# Side chains at the interface of a nanobody and a DUF1257 protein

The target was a DUF1257 domain-containing protein from an unclassified Synechococcus, possibly just one domain of it.

Target sequence: MSHLSILPTALDDPERLQVVLQEQGYKVTRRTILFTLGSGHIPVEVLASKGSIRFGWRQLPGQQCLDLVTDLGHDAAHPFYQQLLSQIIRRYALHQAMTSIPGLQDQGYTVEAPQDFAVSR

Starting nanobody: QVQLQESGGGLVQAGGSLRLSCAASGSYSSNNFTTWYRQAPGKQREWVATMVFGLFLIYASSVEGRFTLSRDNAKNTVYLQMNSLKPEDTAVYYCNLLDGGRNYWGQGTQVTVSS

Structure prediction before any mutation:
């Protein structure tokens, strides 16, 4: 069987996701198919590609949030791919904060990416 | 159905420290924003600091270097450590959780900084 991996995310805005991905140099295709080895052809709302890397995000009927779909299988846990995904999520979260938190952009601010607080795994 | 409880407010002399707590209960996603706001009498509510998705901490310039956010995952609690407090930090401090487009608010905790 192929390297298909499907993981839930809390991302719910494909347009924001597209902007963030493009800022990081990915080519983005909307409403397309992620083709995998074996039987995998998964409809995705967002497909990001850069070199040999492909990340898809699928939205199931009745769900607000996107699922991450990759052709990585066991390699999805590899630190290299996790670092790429973390950067995408971090840029998405920052973009959302800038547009969603009342008062944030009304004044100067600083951003920290602290390594010293726990994040749920 | 998220409920937030702030605590840790009080009266403190200028230069002093307080630690505010925002304890959350209920079910919500890990991709959320926990924000502290403050409101002094006669003023509009002011953004203070936000913990973004548990990944970033963003601070208003007026509190940068003096206030620190942190989280205890076991207690499902976000803290605001406030050091070098000034009289202008006097306000009711509110915790907000933004999750899935929905805002949840605590009832607020009073911080009073005397000269």
């Amino acid at each position: 069987m192929s390297h298909l991996s499907i993981l839930p995310t809390a991302l719910d805005d494909p347009e924001r996701l597209q902007v963030v991905l493009q800022e990081q140099g990915y080519k983005v295709t909307r409403r397309t198919i992620l083709f995998t080895l074996g039987s995998g052809h998964i409809p995705v709302e967002v497909l990001a590609s850069k070199g040999s890397i492909r990340f898809g995000w699928r939205q199931l009927p009745g769900q607000q949030c996107l699922d991450l779909v990759t052709d990585l299988g066991h390699d999805a846990a590899h630190p290299f791919y996790q670092q790429l995904l973390s950067q995408i999520i971090r840029r998405y979260a920052l973009h959302q904060a800038m547009t969603s938190i009342p008062g944030l952009q009304d004044q100067g601010y600083t951003v920290e990416a602290p390594q010293d607080f726990a994040v749920s795994r | 159905q998220v409920q937030l409880q702030e605590s840790g407010g009080g009266l403190v002399q200028a230069g002093g420290s307080l630690r505010l707590s925002c304890a959350a209960s209920g079910s919500y996603s890990s991709n959320n924003f926990t924000t502290w706001y403050r409101q002094a009498p006669g003023k509009q509510r002011e953004w203070v600091a936000t913990m973004v998705f548990g990944l970033f901490l963003i601070y208003a310039s007026s509190v940068e270097g003096r206030f620190t956010l942190s989280r205890d995952n076991a207690k499902n609690t976000v803290y605001l450590q406030m050091n070098s407090l000034k009289p202008e930090d006097t306000a009711v401090y509110y915790c907000n959780l933004l999750d899935g487009g929905r805002n949840y608010w605590g009832q607020g905790t009073q911080v009073t900084v005397s000269s």

The site on the target comprised a helical stretch from Arg90 to Ser100, a turn around Pro102, and a strand from Tyr109 to Glu112 with the loop beyond. Both chains are numbered sequentially, without an antibody numbering scheme.

All structures were computer models, and all outcomes were predicted from them rather than measured. Each variant made one substitution in the binder and was compared with the reference, the best design up to that point.

## 1. Thr35Lys

On this prediction, Thr35Lys would make binding weaker. Thr35, in CDR1, had grazed the target's Ile101, and with lysine the binder could not be placed reliably. A long, charged side chain probably suited this nonpolar spot poorly.

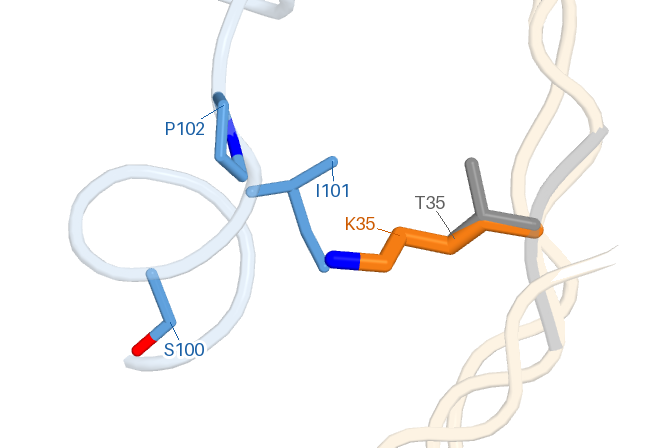
Thr35Lys overlaid on the reference pose near Ser100, Ile101 and Pro102, with the old side chain gray, the new one orange and target residues blue. Only one of the repeated predictions is pictured each time, with dashes for its possible hydrogen bonds; the text counts only contacts that most of the models share.

## 2. Gly54Tyr

The Gly54Tyr variant was predicted to bind about as well as the reference. Gly54, in CDR2, had brushed the target's Phe117, while tyrosine found no lasting partner. A few contacts elsewhere disappeared at no evident cost.

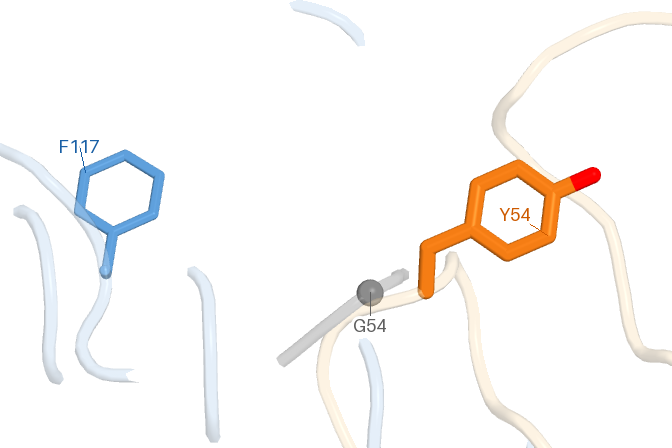
Gly54Tyr beside the target's Phe117.

## 3. Ile58His

With Ile58His, the modeled complex was likely looser than the reference. Ile58, in CDR2, had rested against the target's Leu104, Tyr109 and Val111, and the variant had no dependable pose. A flat, polar ring was presumably a poor match for that hydrophobic cluster.

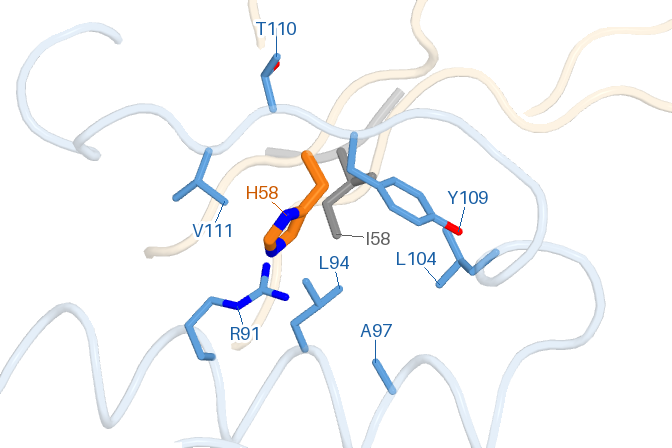
Ile58His among target residues including Leu104, Tyr109 and Val111.

## 4. Ser29Tyr

Ser29Tyr brought no appreciable change in computed affinity. Ser29, in CDR1, had no consistent target contact, and tyrosine only skimmed the target's Gln64. The binder's Phe56 also reached the target's Leu94, without apparent benefit.

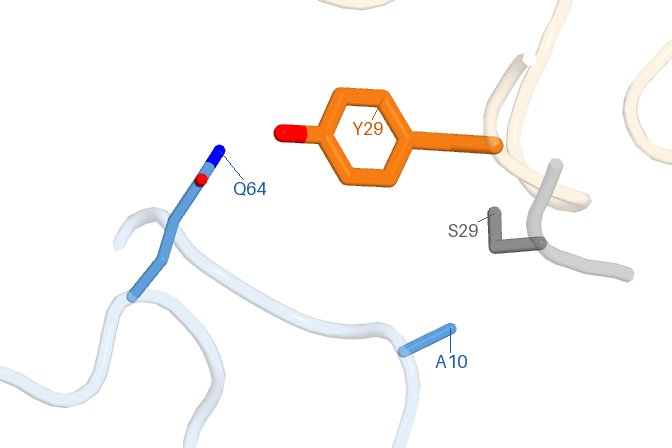
Ser29Tyr near the target's Ala10 and Gln64.

## 5. Asn103His

Asn103His was predicted to strengthen binding. Asn103, in CDR3, had no regular partner, whereas histidine lay against the target's Pro102, and the binder's framework Tyr37 gained a hydrogen bond to that proline's backbone. Aromatic rings pack well on proline, and these gains apparently outweighed lost CDR2 contacts with the target's Tyr92 and Phe117. This variant became the reference.

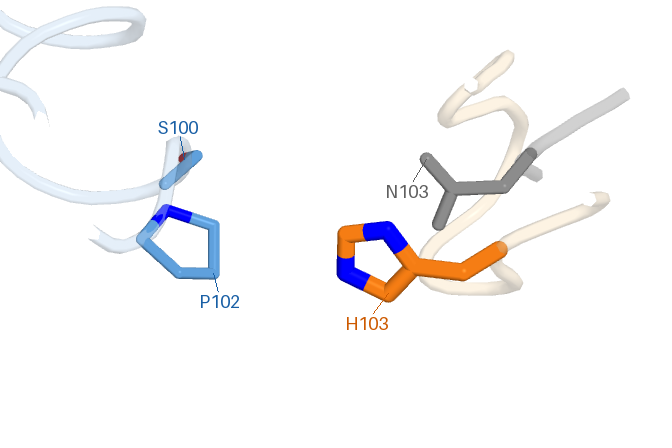
Asn103His beside the target's Ser100 and Pro102.

## 6. Leu55Pro

The Leu55Pro variant was expected to bind far worse. Leu55, in CDR2, had made no sustained contact, yet proline left the binder without a credible pose. Proline restricts the backbone and removes its amide hydrogen, so the likely cause was a distorted loop.

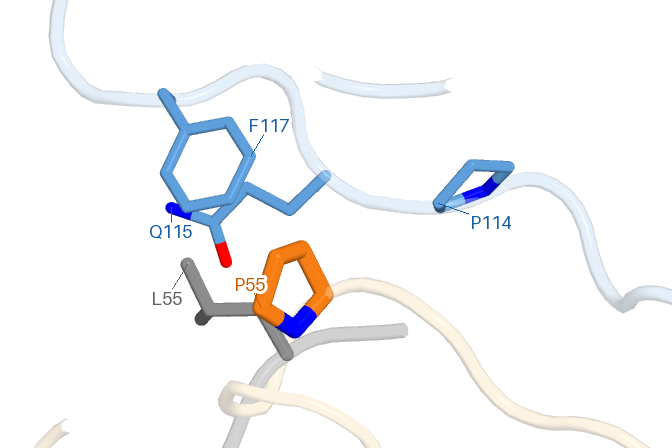
Leu55Pro overlaid on the reference pose near the target's Pro114, Gln115 and Phe117.

## 7. Leu98Trp

The complex bearing Leu98Trp was predicted to be much looser. The binder's Leu98, in CDR3, had leaned on the target's Ser100, and no reliable arrangement emerged with tryptophan. The large indole may have lacked room beside the helix.

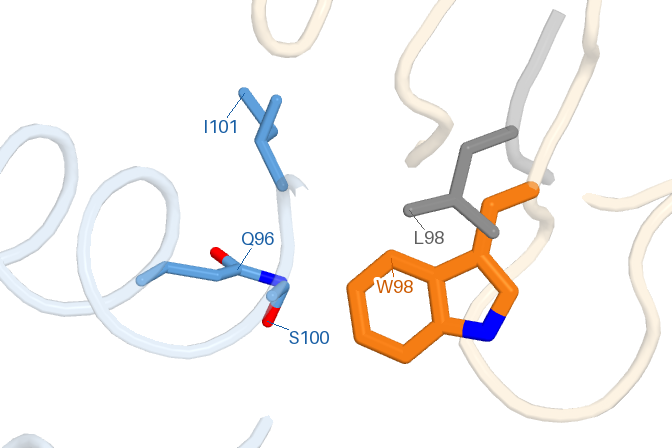
Leu98Trp near the target's Gln96, Ser100 and Ile101.

## 8. Ile58Phe

Ile58Phe gave a large loss in computed affinity. In the current reference, Ile58 contacted the target's Tyr109 and Val111; with phenylalanine, the pose became uncertain. Together with the histidine result, this suggested that hydrophobicity alone was insufficient and that the site preferred a branched aliphatic shape to a ring.

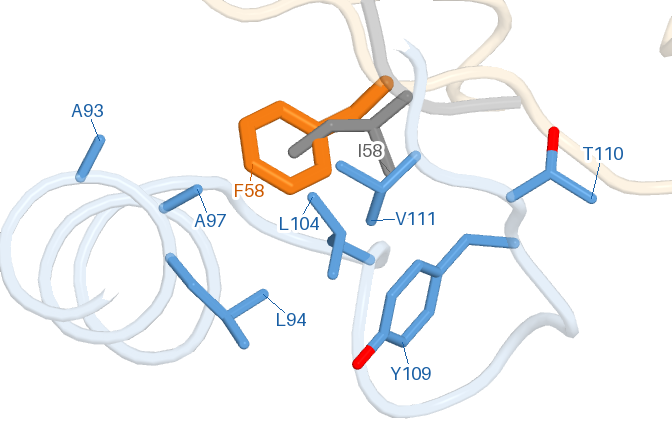
Ile58Phe among target residues including Leu94, Tyr109 and Val111.

## 9. Phe56Glu

On this prediction, Phe56Glu would weaken binding. Phe56, in CDR2, had packed against the target's Arg90, Ala93 and Phe117, and glutamate yielded no trustworthy pose. Any attraction to the arginine apparently could not replace the ring's nonpolar surface.

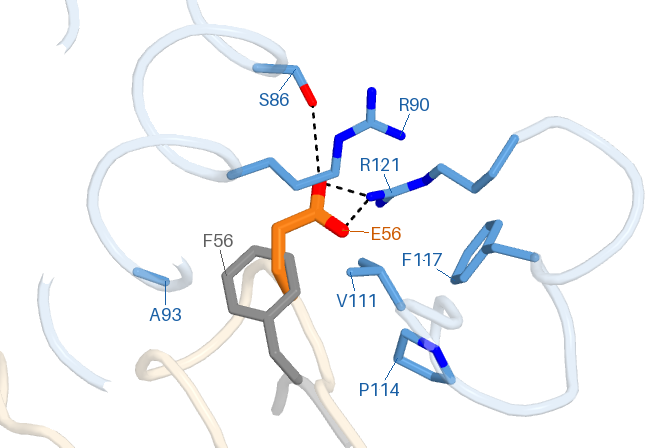
Phe56Glu near target residues including Arg90, Ala93 and Phe117.

## 10. Phe56Trp

The Phe56Trp variant probably bound less well, according to the model. Tryptophan kept the contacts with the target's Arg90 and Ala93 but exchanged Phe117 for Pro114. The fused rings may have fitted awkwardly, though the contacts alone did not explain the loss.

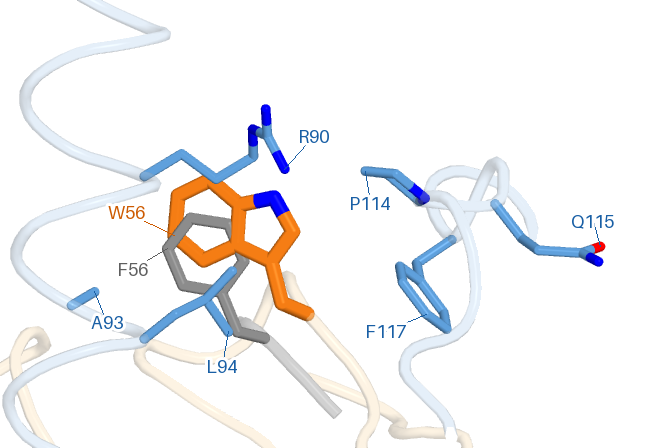
Phe56Trp near the target's Arg90, Ala93, Pro114 and Phe117.

## 11. Leu55Gly

With Leu55Gly, the modeled complex was likely much tighter. Leucine had no steady partner, and glycine only grazed the target's Glu112 and Pro114, but its neighbors shifted their contacts. The backbone of the binder's Gly54 gained a hydrogen bond to the target's Arg90, and both Phe56 and Ile58 reached the target's Leu94. Some contacts with the target's Gln107, Val111 and Glu112 were lost.

Glycine permits backbone angles that other residues disfavor, so it plausibly let CDR2 settle against the helix, consistent with proline's opposite effect. This variant became the reference.

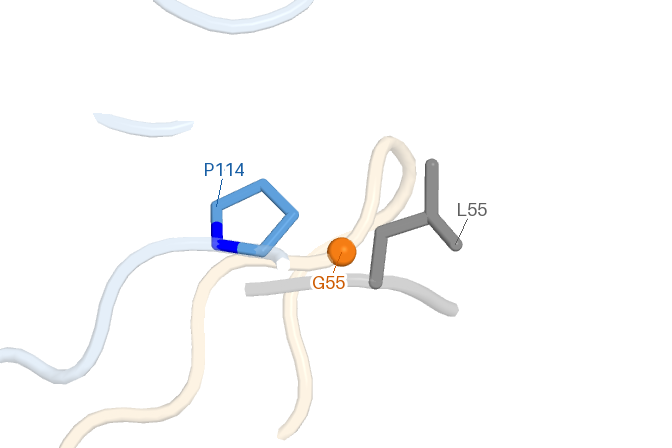
Leu55Gly near the target's Pro114, with the earlier binder overlaid on the variant's pose.

## 12. Phe33Ile

Phe33Ile produced a large drop in predicted affinity. At this CDR1 position, isoleucine touched the same target residues as phenylalanine: Gln96, Ala97 and Ile101. However, the binder's Thr50, Val52 and Ile58 lost their respective contacts with Ile101, Ala97 and Leu94, although Ile58 regained Val111. The broad ring probably helped seat the surrounding residues.

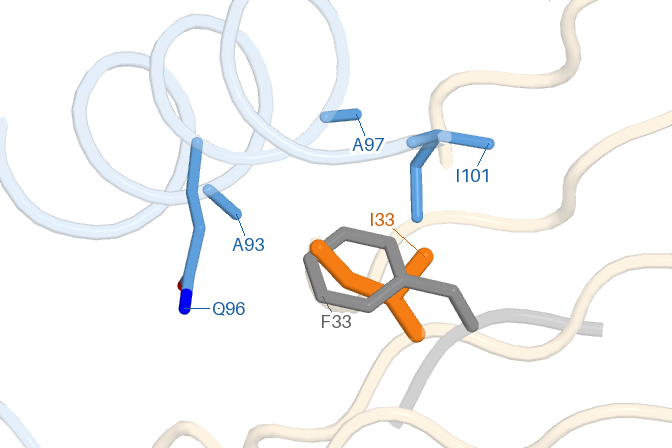
Phe33Ile against the target's Ala93, Gln96, Ala97 and Ile101.

## 13. Tyr59Ser

Tyr59Ser was predicted to make binding much weaker. Tyr59, in CDR2, had formed a backbone-to-backbone hydrogen bond with the target's Thr110, and the variant had no convincing pose. Serine could in principle make the same bond, so the ring may instead have supported the binder's own strand.

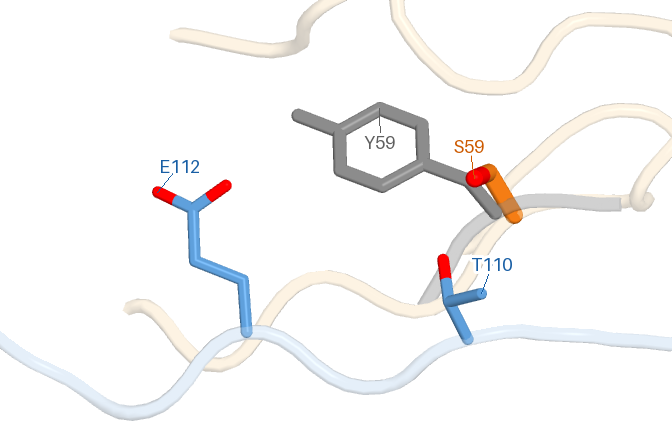
Tyr59Ser overlaid on the reference pose near the target's Thr110 and Glu112.

## 14. Phe53Tyr

The Phe53Tyr variant was expected to bind better. Tyrosine preserved this CDR2 position's packing on the target's Ala93 and added a hydrogen bond to Gln96. Giving the ring a hydroxyl beside a polar partner probably accounted for the gain. This variant became the reference.

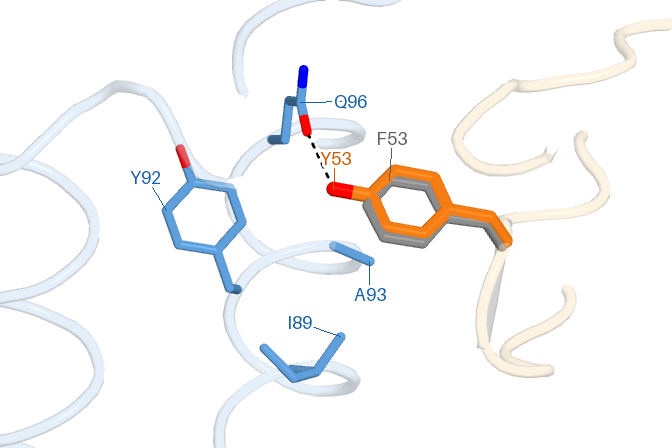
Phe53Tyr near the target's Tyr92, Ala93 and Gln96.

## 15. Leu57Lys

The modeled complex with Leu57Lys was likely no different in strength from the reference. Like leucine, lysine at this CDR2 position packed against the target's Glu112 and paired with its backbone, and it also formed a salt bridge. Competition from water may have canceled the value of that ion pair. Leucine stayed.

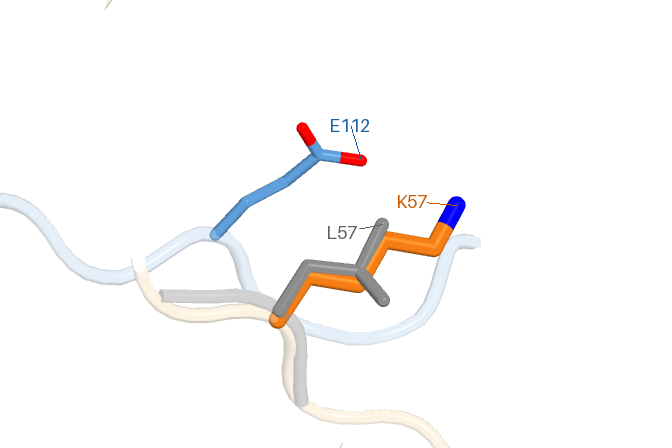
Leu57Lys beside the target's Glu112.

## 16. Phe56Tyr

Phe56Tyr left computed affinity about unchanged. Tyrosine retained phenylalanine's contacts with the target's Arg90, Leu94, Val111, Ala113 and Pro114, and added packing and a hydrogen bond with Arg91. The shared six-membered ring appeared to be what mattered, and phenylalanine was kept.

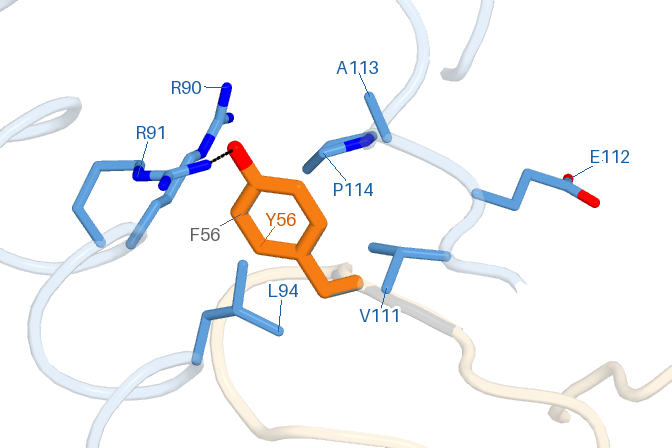
Phe56Tyr among target residues including Arg90, Arg91, Leu94 and Pro114.

## 17. Phe33Gly

On this prediction, Phe33Gly would weaken binding greatly. Glycine gave up the ring's contacts with the target's Gln96, Ala97 and Ile101, and the pose shifted. The binder's Tyr53 lost its hydrogen bond, His103 left Pro102, and Ile58 traded Leu94 for Val111. As with isoleucine, removing the ring seemed to unsettle the wider interface.

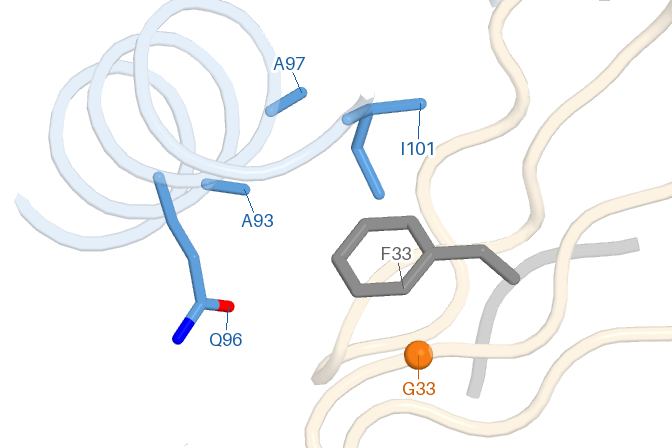
Phe33Gly near the target's Ala93, Gln96, Ala97 and Ile101.

## 18. Gly54Glu

The Gly54Glu variant was predicted to bind worse. Glutamate replaced glycine's backbone hydrogen bond to the target's Arg90 with a salt bridge, and packed against Ile89, Arg90 and Ala93. Contacts with the target's Gln107 and Val111 returned, but the binder's Val52 lost Ala97. Tyrosine had been tolerated here before the backbone bond existed, so the cost may have come from disturbing the loop's newer fit.

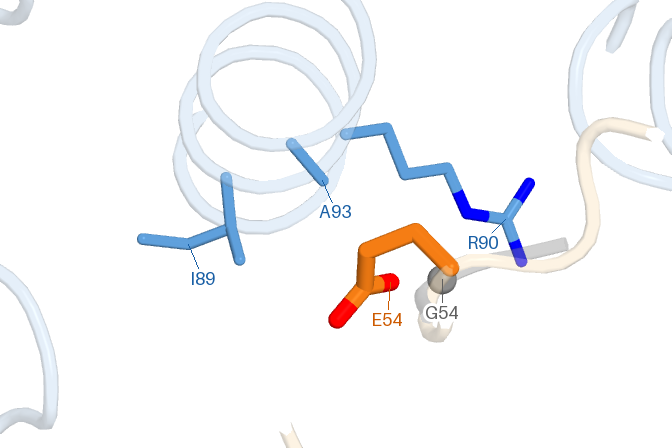
Gly54Glu beside the target's Ile89, Arg90 and Ala93.

## 19. Thr35Ile

With Thr35Ile, the modeled complex was likely about as tight as the reference. Isoleucine made fuller contact with the target's Ile101, and the binder's Trp47 regained a backbone hydrogen bond to the target's Gln107. Unlike lysine, a compact nonpolar residue seemed acceptable here, but it offered no clear advantage, and threonine stayed.

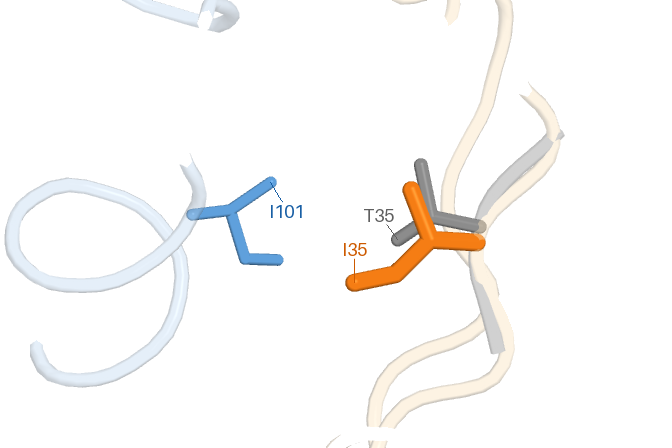
Thr35Ile beside the target's Ile101.

## What the target wants from a binder

The best design combined Asn103His, Leu55Gly and Phe53Tyr. It had a confidently modeled interface and was predicted to bind far better than the starting nanobody.

Final sequence: QVQLQESGGGLVQAGGSLRLSCAASGSYSSNNFTTWYRQAPGKQREWVATMVYGGFLIYASSVEGRFTLSRDNAKNTVYLQMNSLKPEDTAVYYCNLLDGGRHYWGQGTQVTVSS

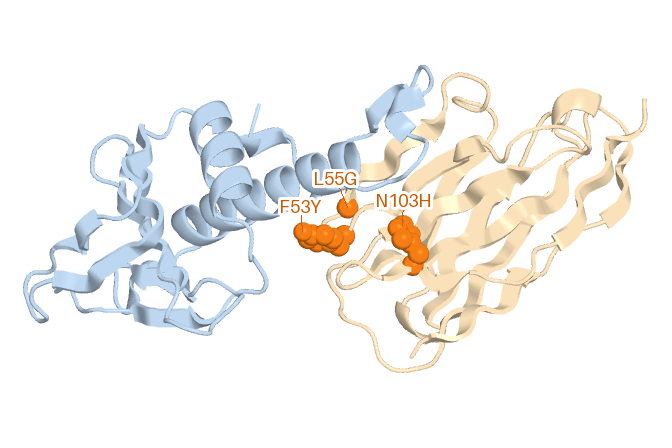
The final complex, with the target pale blue, the binder pale orange and side chains that differ from the start as orange spheres.

The predictions favored a hydrophobic core on the binder: Phe33 over the target's Ala97 and Ile101, phenylalanine or tyrosine at 56 between Arg90 and Pro114, and Ile58 against Leu94, Met98, Leu104 and Tyr109. The binder's Leu57, Tyr59 and Ser61 paired through their backbones with the target's Glu112, Thr110 and Gly108, while its framework Trp47, never varied, covered the region around Leu104.

Around that core, they favored glycines at binder positions 54 and 55, Tyr53 to hydrogen-bond with the target's Gln96, and His103 against the target's Pro102. They disfavored shrinking the binder's Phe33 or Tyr59, rings at 58, tryptophan at 56 or 98, proline at 55, and charge at 35, 54 or 56. Neither new salt bridge improved predicted binding; close nonpolar fit and an accommodating CDR2 backbone appeared to count for more.